Nanobody substitutions against a translation elongation factor-like protein

The target is a translation elongation factor-like protein from Anaerolineaceae.

Target sequence: MEGKKVGEVVHYYDRISVAVIDVRGALKIGDTVHFLGHGSDFQQSISSMQIENEPILQANLGDMIALKTIKPVKRGTTLYVITD

Starting nanobody, numbered sequentially along the chain: QVQLVESGGGLVQAGGSLRLSCAASGFTSSKAIFHWYRQAPGKEREWVAAINGRGGSTHYADSVKGRFTISRDNAKNTVYLQMNSLKPEDTAVYYCNVEPAGGRPPFDNYWGQGTQVTVSS

Computed backbone of the complex, before any changes:
Amino acid sequence: MEGKKVGEVVHYYDRISVAVIDVRGALKIGDTVHFLGHGSDFQQSISSMQIENEPILQANLGDMIALKTIKPVKRGTTLYVITD
Amino acid sequence: QVQLVESGGGLVQAGGSLRLSCAASGFTSSKAIFHWYRQAPGKEREWVAAINGRGGSTHYADSVKGRFTISRDNAKNTVYLQMNSLKPEDTAVYYCNVEPAGGRPPFDNYWGQGTQVTVSS
């Protein structure tokens, strides 16, 4: 699987299925991402990202974002953007 | 109560054009993001385009870039998808989606019921 590392999970809100991501590379709505590590190994499309409860279309290095996930993820899980 | 109603779908020949509308009610936030999604038979729902509430920033899936244009009429609280140079693979049910800012719960979002687009070869 070829992908570019774009962040790391730093917290997870289980009740609302939201991961907090420390963003280390460009990430946008419509990207396919791979959550890998700490028991996670799955892919999803990005359908929603937020900063401070405000939806955003794109995230860049240094952003701390909230991201809706299809499965729970643990702190330390790495996020990759999959290029086609 | 947030409501989204799509319209404008139909049957069109390849190379043709259609304009979809999504009439929104129940919110007026300029920070909301509107999306169009589509779902072809037997496939997963896929993201097509997004626009912020003021119409300043737009993003498109690679498969539609250059052919589709998302726009918004704030006076009518309506989002449009202009679809040009249609191909048979654009055949799908098209859904409007909105993600308002400050939603309760967080990441609150709303879907329309969809409008069918069928592109004949």
């Amino acid at each position: 699987m070829e992908g570019k590392k774009v962040g790391e999970v730093v917290h997870y809100y289980d009740r609302i299925s939201v991961a907090v991501i420390d963003v280390r590379g460009a990430l946008k709505i419509g990207d396919t991402v791979h959550f890998l590590g700490h028991g996670s190994d799955f892919q999803q499309s990005i359908s929603s990202m937020q900063i401070e409860n405000e939806p955003i279309l794109q995230a860049n290095l240094g952003d701390m974002i909230a991201l809706k996930t299809i499965k729970p993820v643990k702190r330390g899980t790495t996020l990759y953007v999959i290029t086609d | 109560q947030v409501q989204l109603v799509e319209s404008g779908g139909g049957l069109v020949q390849a190379g043709g054009s259609l304009r979809l509308s999504c009439a929104a009610s129940g919110f007026t936030s300029s920070k909301a993001i509107f999306h169009w999604y589509r779902q072809a038979p037997g496939k997963e729902r896929e993201w097509v385009a997004a626009i912020n509430g003021r119409g300043g920033s737009t993003h498109y899936a690679d498969s539609v870039k250059g052919r589709f244009t998302i726009s918004r009429d704030n006076a009518k609280n309506t989002v449009y998808l202009q679809m040009n140079s249609l191909k048979p693979e654009d055949t799908a049910v098209y859904y409007c989606n909105v993600e308002p800012a400050g939603g309760r719960p967080p990441f609150d979002n709303y879907w329309g019921q969809g409008t069918q687009v069928t592109v004949s070869s």

Every structure and binding effect described here is computed rather than measured.

The starting nanobody has no reliable pose, so the contacts of its CDR1 residue Ile33 are unknown. What does I33V do?

Prediction: The substitution is predicted to improve binding, and this variant becomes the template for further changes. Val33 rests against target Pro55 and Leu57. Being one carbon smaller, it may fit this nonpolar surface more easily.

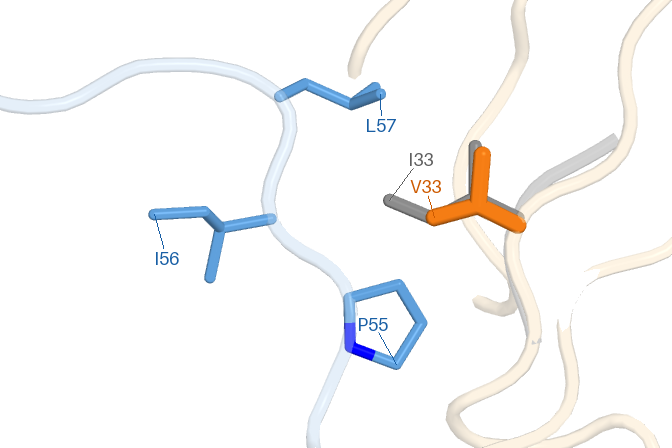
I33V beside target Pro55, Ile56 and Leu57, with the old side chain gray, the new one orange and target residues blue. In every panel, a dashed line is a polar contact in that particular model; the discussion ignores those that don't recur across predictions.

Ser29, also in CDR1, makes no lasting contact with the target. Does S29L matter?

Prediction: It is predicted to be harmless, with no real gain, and the template stays. Leu29 finds no steady partner either, probably because it lies too far away.

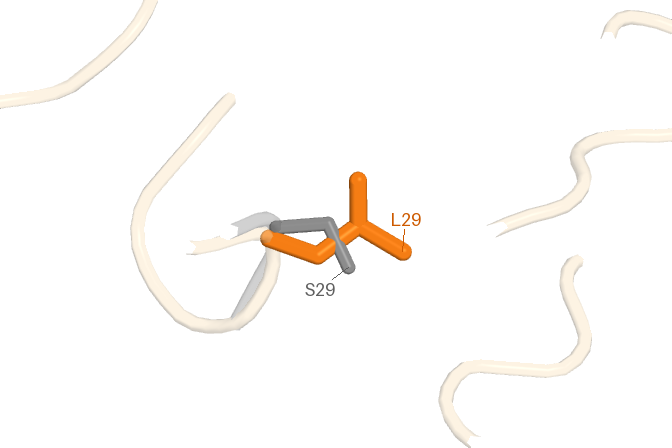
S29L, with no target residue near enough to draw.

In CDR2, Ser57 only grazes target Leu57. How does S57V fare?

Prediction: This variant is far superior by the score and becomes the template. Val57 packs against target Leu57, and binder His59 gains a hydrogen bond to target Gln58. A branched, nonpolar side chain likely suits the leucine better than a small hydroxyl-bearing one.

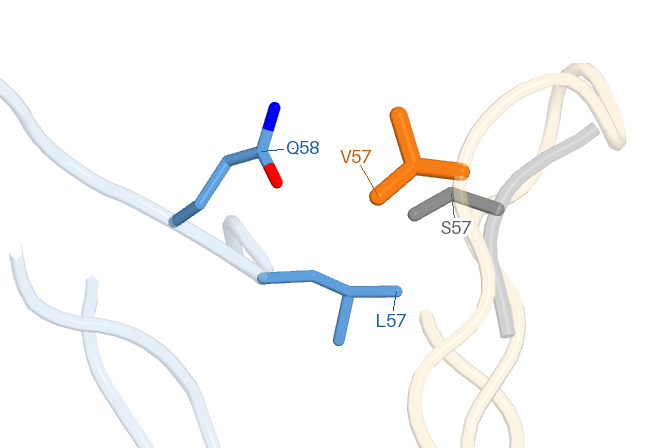
S57V with target Leu57 and Gln58.

In CDR3, Ala101 touches target Glu54, while Phe107 lies against target Val18, Ser48, Met49, Gln50, Ala66 and Lys68. What follows from A101L/F107N?

Prediction: The pair is predicted to impair binding severely and is dropped. No dependable pose remains. Losing the broad aromatic contact is a plausible cause, but this variant cannot separate the two substitutions.

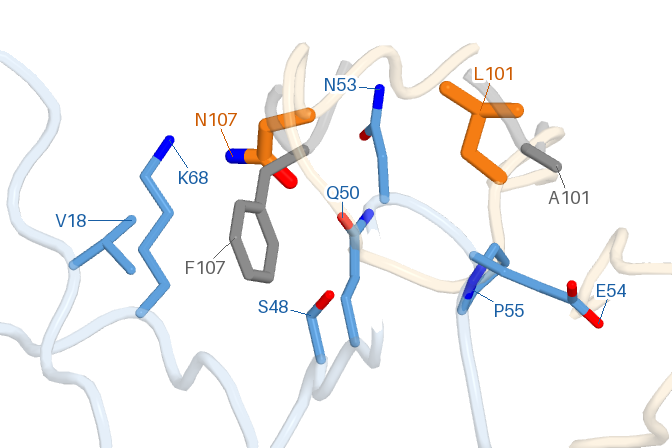
A101L/F107N laid onto the template's pose, near target Val18, Gln50, Glu54 and Lys68.

What if A101Y alone places a ring where binder Ala101 meets target Glu54?

Prediction: The variant is about level by the score and is not kept. Tyr101 touches target Asn53 as well as Glu54, and binder Val33 reaches target Ile56. The added contacts apparently bring little net benefit.

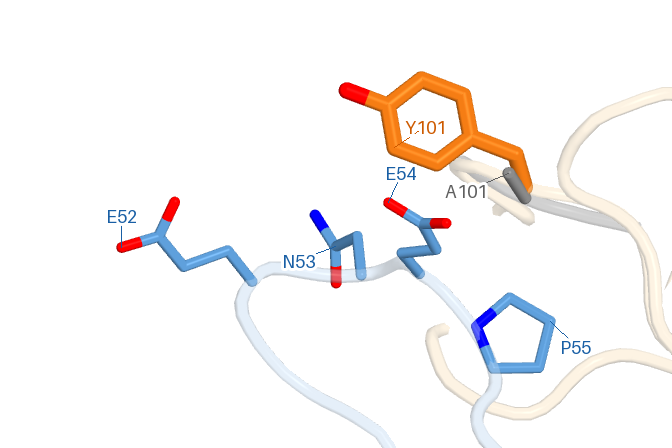
A101Y with target Glu52, Asn53, Glu54 and Pro55.

Binder Val33 contacts target Pro55 and Leu57, and binder Val57 shares that leucine. What is the effect of V33F/V57I?

Prediction: Enlarging both is predicted to be very harmful, so the valines stay. The nanobody can no longer be placed reliably. Crowding around target Leu57 may be responsible, though neither substitution can be blamed individually.

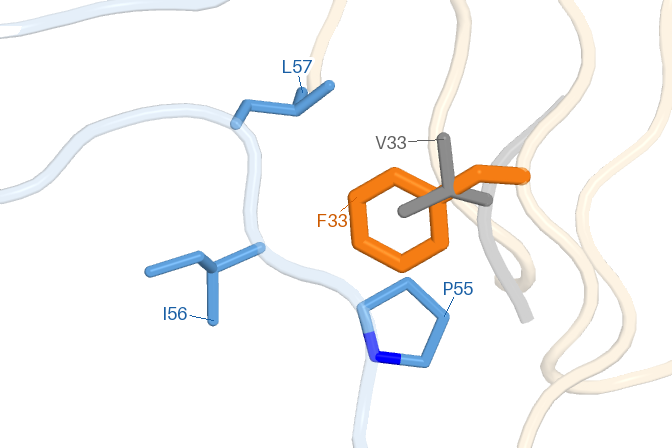
V33F with target Pro55, Ile56 and Leu57.

The backbone of CDR3 Gly102 hydrogen-bonds to the backbone of target Asn53. How does G102N compare with the template?

Prediction: The two are roughly tied by the score, and glycine is retained. Asn102 makes the same bond, which needs no particular side chain, while binder Ala101 loses touch with target Glu54.

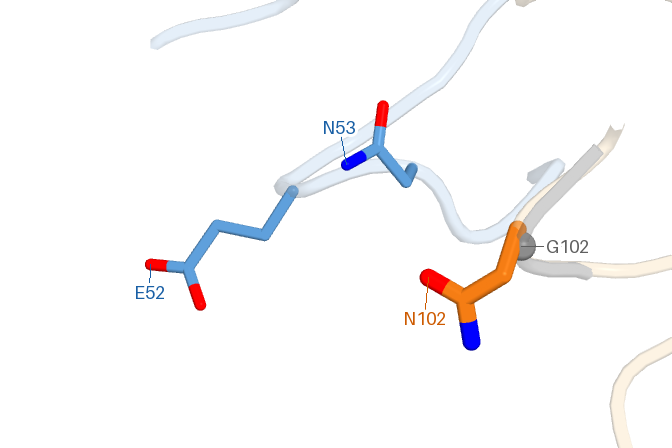
G102N with target Glu52 and Asn53.

Binder Phe107 covers target Val18, Ser48, Met49, Gln50, Ala66 and Lys68. What happens with F107A?

Prediction: The result is far inferior by the score and is discarded. No trustworthy pose emerges, suggesting that a methyl group cannot replace the ring's packing across these target strands.

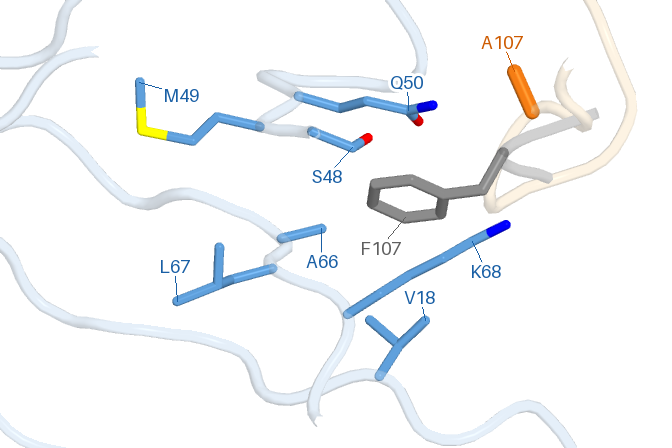
F107A facing target Val18, Met49, Gln50, Ala66 and Lys68.

F107N offers the same target patch an amide in place of the binder's phenyl ring. How does it do alone?

Prediction: It is predicted to impair binding greatly, and Phe107 stays. Asn107 hydrogen-bonds to target Ser47 and meets target Ser48 through packing and a backbone hydrogen bond. Binder Pro106 now touches target Val18, Gln50 and Ala66, while binder Ala101 leaves target Glu54. These new contacts seem a poor exchange for the ring.

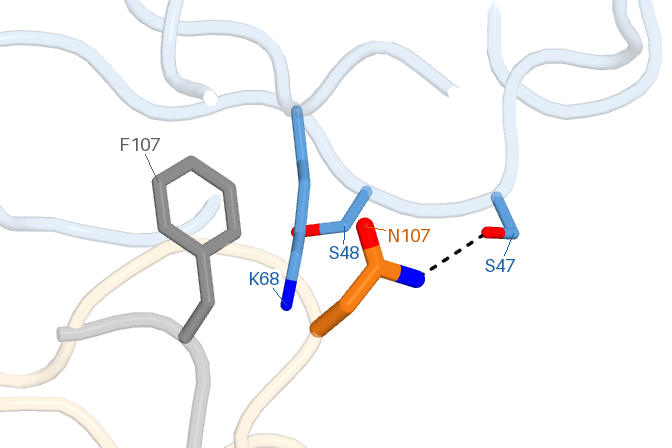
F107N with target Ser47, Ser48 and Lys68, the template laid onto the variant's pose.

Gly103 in CDR3 forms a backbone hydrogen bond with target Asn53. What does G103T bring?

Prediction: Threonine is predicted to be helpful and enters the template. The same bond persists, so the contacts do not explain the gain. Replacing a flexible glycine may steady the loop.

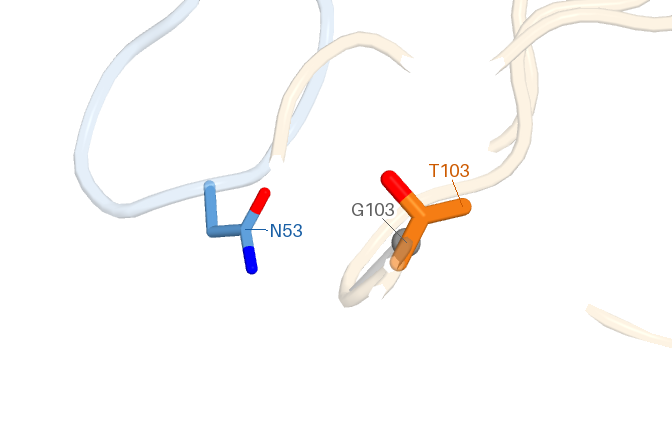
G103T beside target Asn53.

Binder Val57 leans on target Leu57. With Thr103 in place, what comes of the reversal V57S?

Prediction: It is inferior by the score, so valine remains. Ser57 hardly reaches the leucine, binder Ala50 loses contact with it, and binder His59 loses its bond to target Gln58. Binder Pro106 and Phe107 pick up target Ile16 and Leu67, respectively, but that apparently does not compensate.

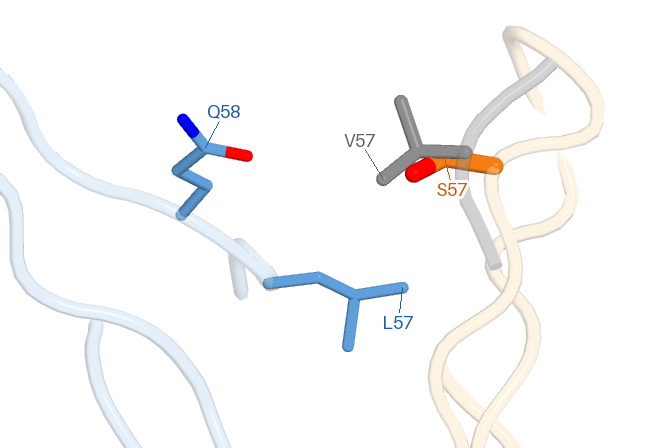
V57S with target Leu57 and Gln58.

What does F107S do, putting a hydroxyl where binder Phe107 spans the target patch around Val18, Met49 and Ala66?

Prediction: Serine is predicted to be highly harmful and is rejected. The variant has no reliable pose. Like alanine and asparagine, serine probably offers too little nonpolar surface.

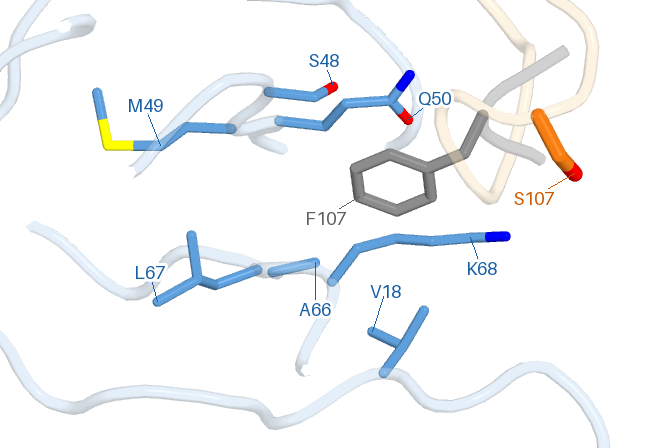
F107S laid onto the template's pose, near target Val18, Met49, Gln50 and Ala66.

CDR1 Ala32 just brushes target Pro55. CDR3 Glu99 packs against that proline and hydrogen-bonds to target Ser48 and Gln50. How does A32V/E99R turn out?

Prediction: This pair is predicted to impair binding sharply and is not carried forward. Its placement on the target becomes uncertain. Arginine reverses the charge and swaps hydrogen-bond acceptors for donors, which could disrupt those bonds, but the bulkier Val32 may also contribute.

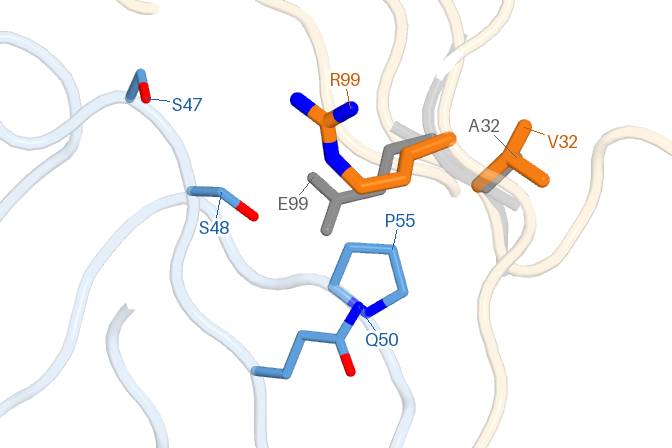
A32V/E99R laid onto the template's pose, with target Ser47, Ser48, Gln50 and Pro55.

Pro100 in CDR3 makes only glancing contact with target Pro55. What is the outcome of P100G?

Prediction: The variant is far inferior by the score, and proline stays. Gly100 still skims target Pro55, but nearby binder residues suffer: Glu99 and Gly102 lose their bonds to target Gln50 and Asn53, and Ala101 leaves target Glu54. Binder Lys31 gains a salt bridge to that glutamate, and binder Phe107 reaches target Leu67. Proline's rigidity likely matters because it positions its neighbors.

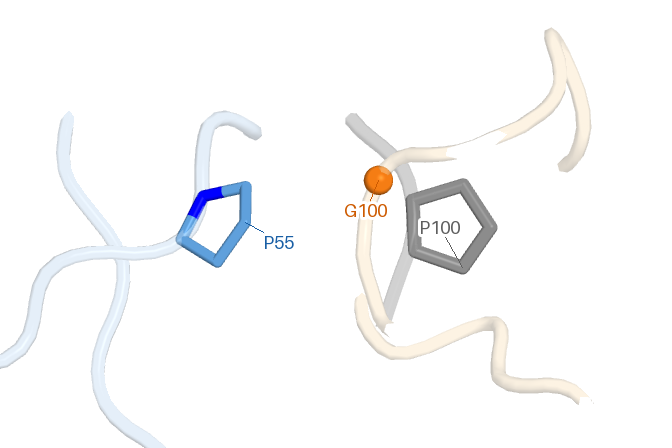
P100G beside target Pro55.

Binder Phe107 sits on target Val18, Ser48, Met49, Gln50, Ala66 and Lys68. What about a larger aromatic group, F107W?

Prediction: Tryptophan is predicted to be very harmful and is not adopted. It keeps most of the packing, trades target Ser48 for Leu67 and hydrogen-bonds to target Gln50, while binder Thr103 loses its backbone bond to target Asn53. The contacts scarcely explain so large a drop, though the bigger ring may displace the loop.

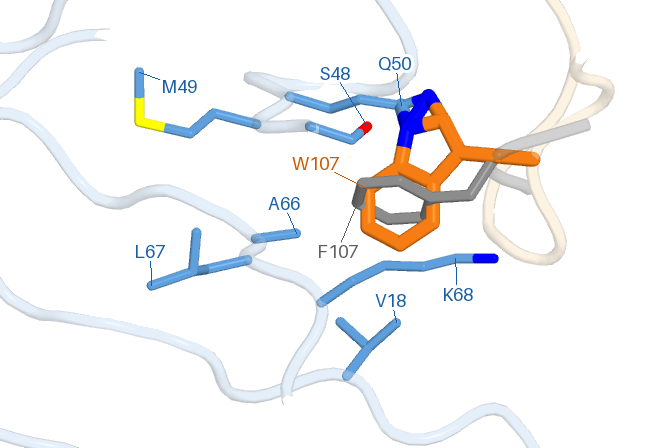
F107W with target Val18, Ser48, Gln50, Ala66 and Leu67.

CDR2 Ala50 touches target Leu57, and binder Gly102 bonds backbone to backbone with target Asn53. What does A50S/G102N do?

Prediction: Together they are predicted to improve binding, giving a new template. Ser50 and Asn102 preserve those contacts, and binder Pro106 gains target Ile16. Binder Glu99 and Thr103 lose their bonds to target Gln50 and Asn53, and binder Phe107 leaves target Lys68, so the contacts offer no clear explanation. G102N alone was neutral on an earlier template, which hints at a role for Ser50, but a combined effect is also possible.

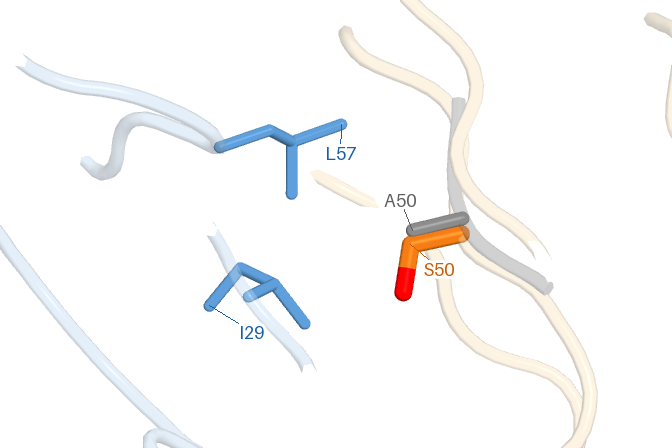
A50S with target Ile29 and Leu57.

This variant is the best overall. It carries I33V/A50S/S57V/G102N/G103T, is far superior to the starting nanobody by the score, and has a confidently predicted interface.

Final sequence: QVQLVESGGGLVQAGGSLRLSCAASGFTSSKAVFHWYRQAPGKEREWVASINGRGGVTHYADSVKGRFTISRDNAKNTVYLQMNSLKPEDTAVYYCNVEPANTRPPFDNYWGQGTQVTVSS

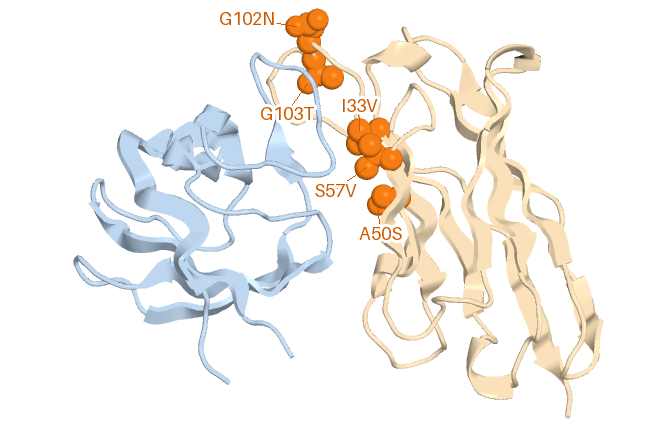
The final complex, with the target pale blue, the binder pale orange and side chains that differ from the start as orange spheres.

For this target, the predictions favor a binder that covers two largely nonpolar patches. The one around target Val18, Met49 and Ala66 prefers phenylalanine at binder position 107, where alanine, serine, asparagine and tryptophan all fare much worse. The other, around target Pro55 and Leu57, suits compact valines at binder positions 33 and 57, with Ser50, Asn52 and His59 also surrounding the leucine. Nearby, framework Trp47 rests on target Ile29 and Gly30.

Hydrogen bonds complete the modelled interface, linking binder His59 to target Gln58, binder Glu99 to target Ser48, and the backbones of binder Asn102 and target Asn53. In CDR3, Pro100 and Thr103 are favored over glycine, possibly for loop shape. Extra bulk at binder position 29 or 101 brings no predicted gain, and the predictions argue against enlarging both valines together or combining A32V with E99R.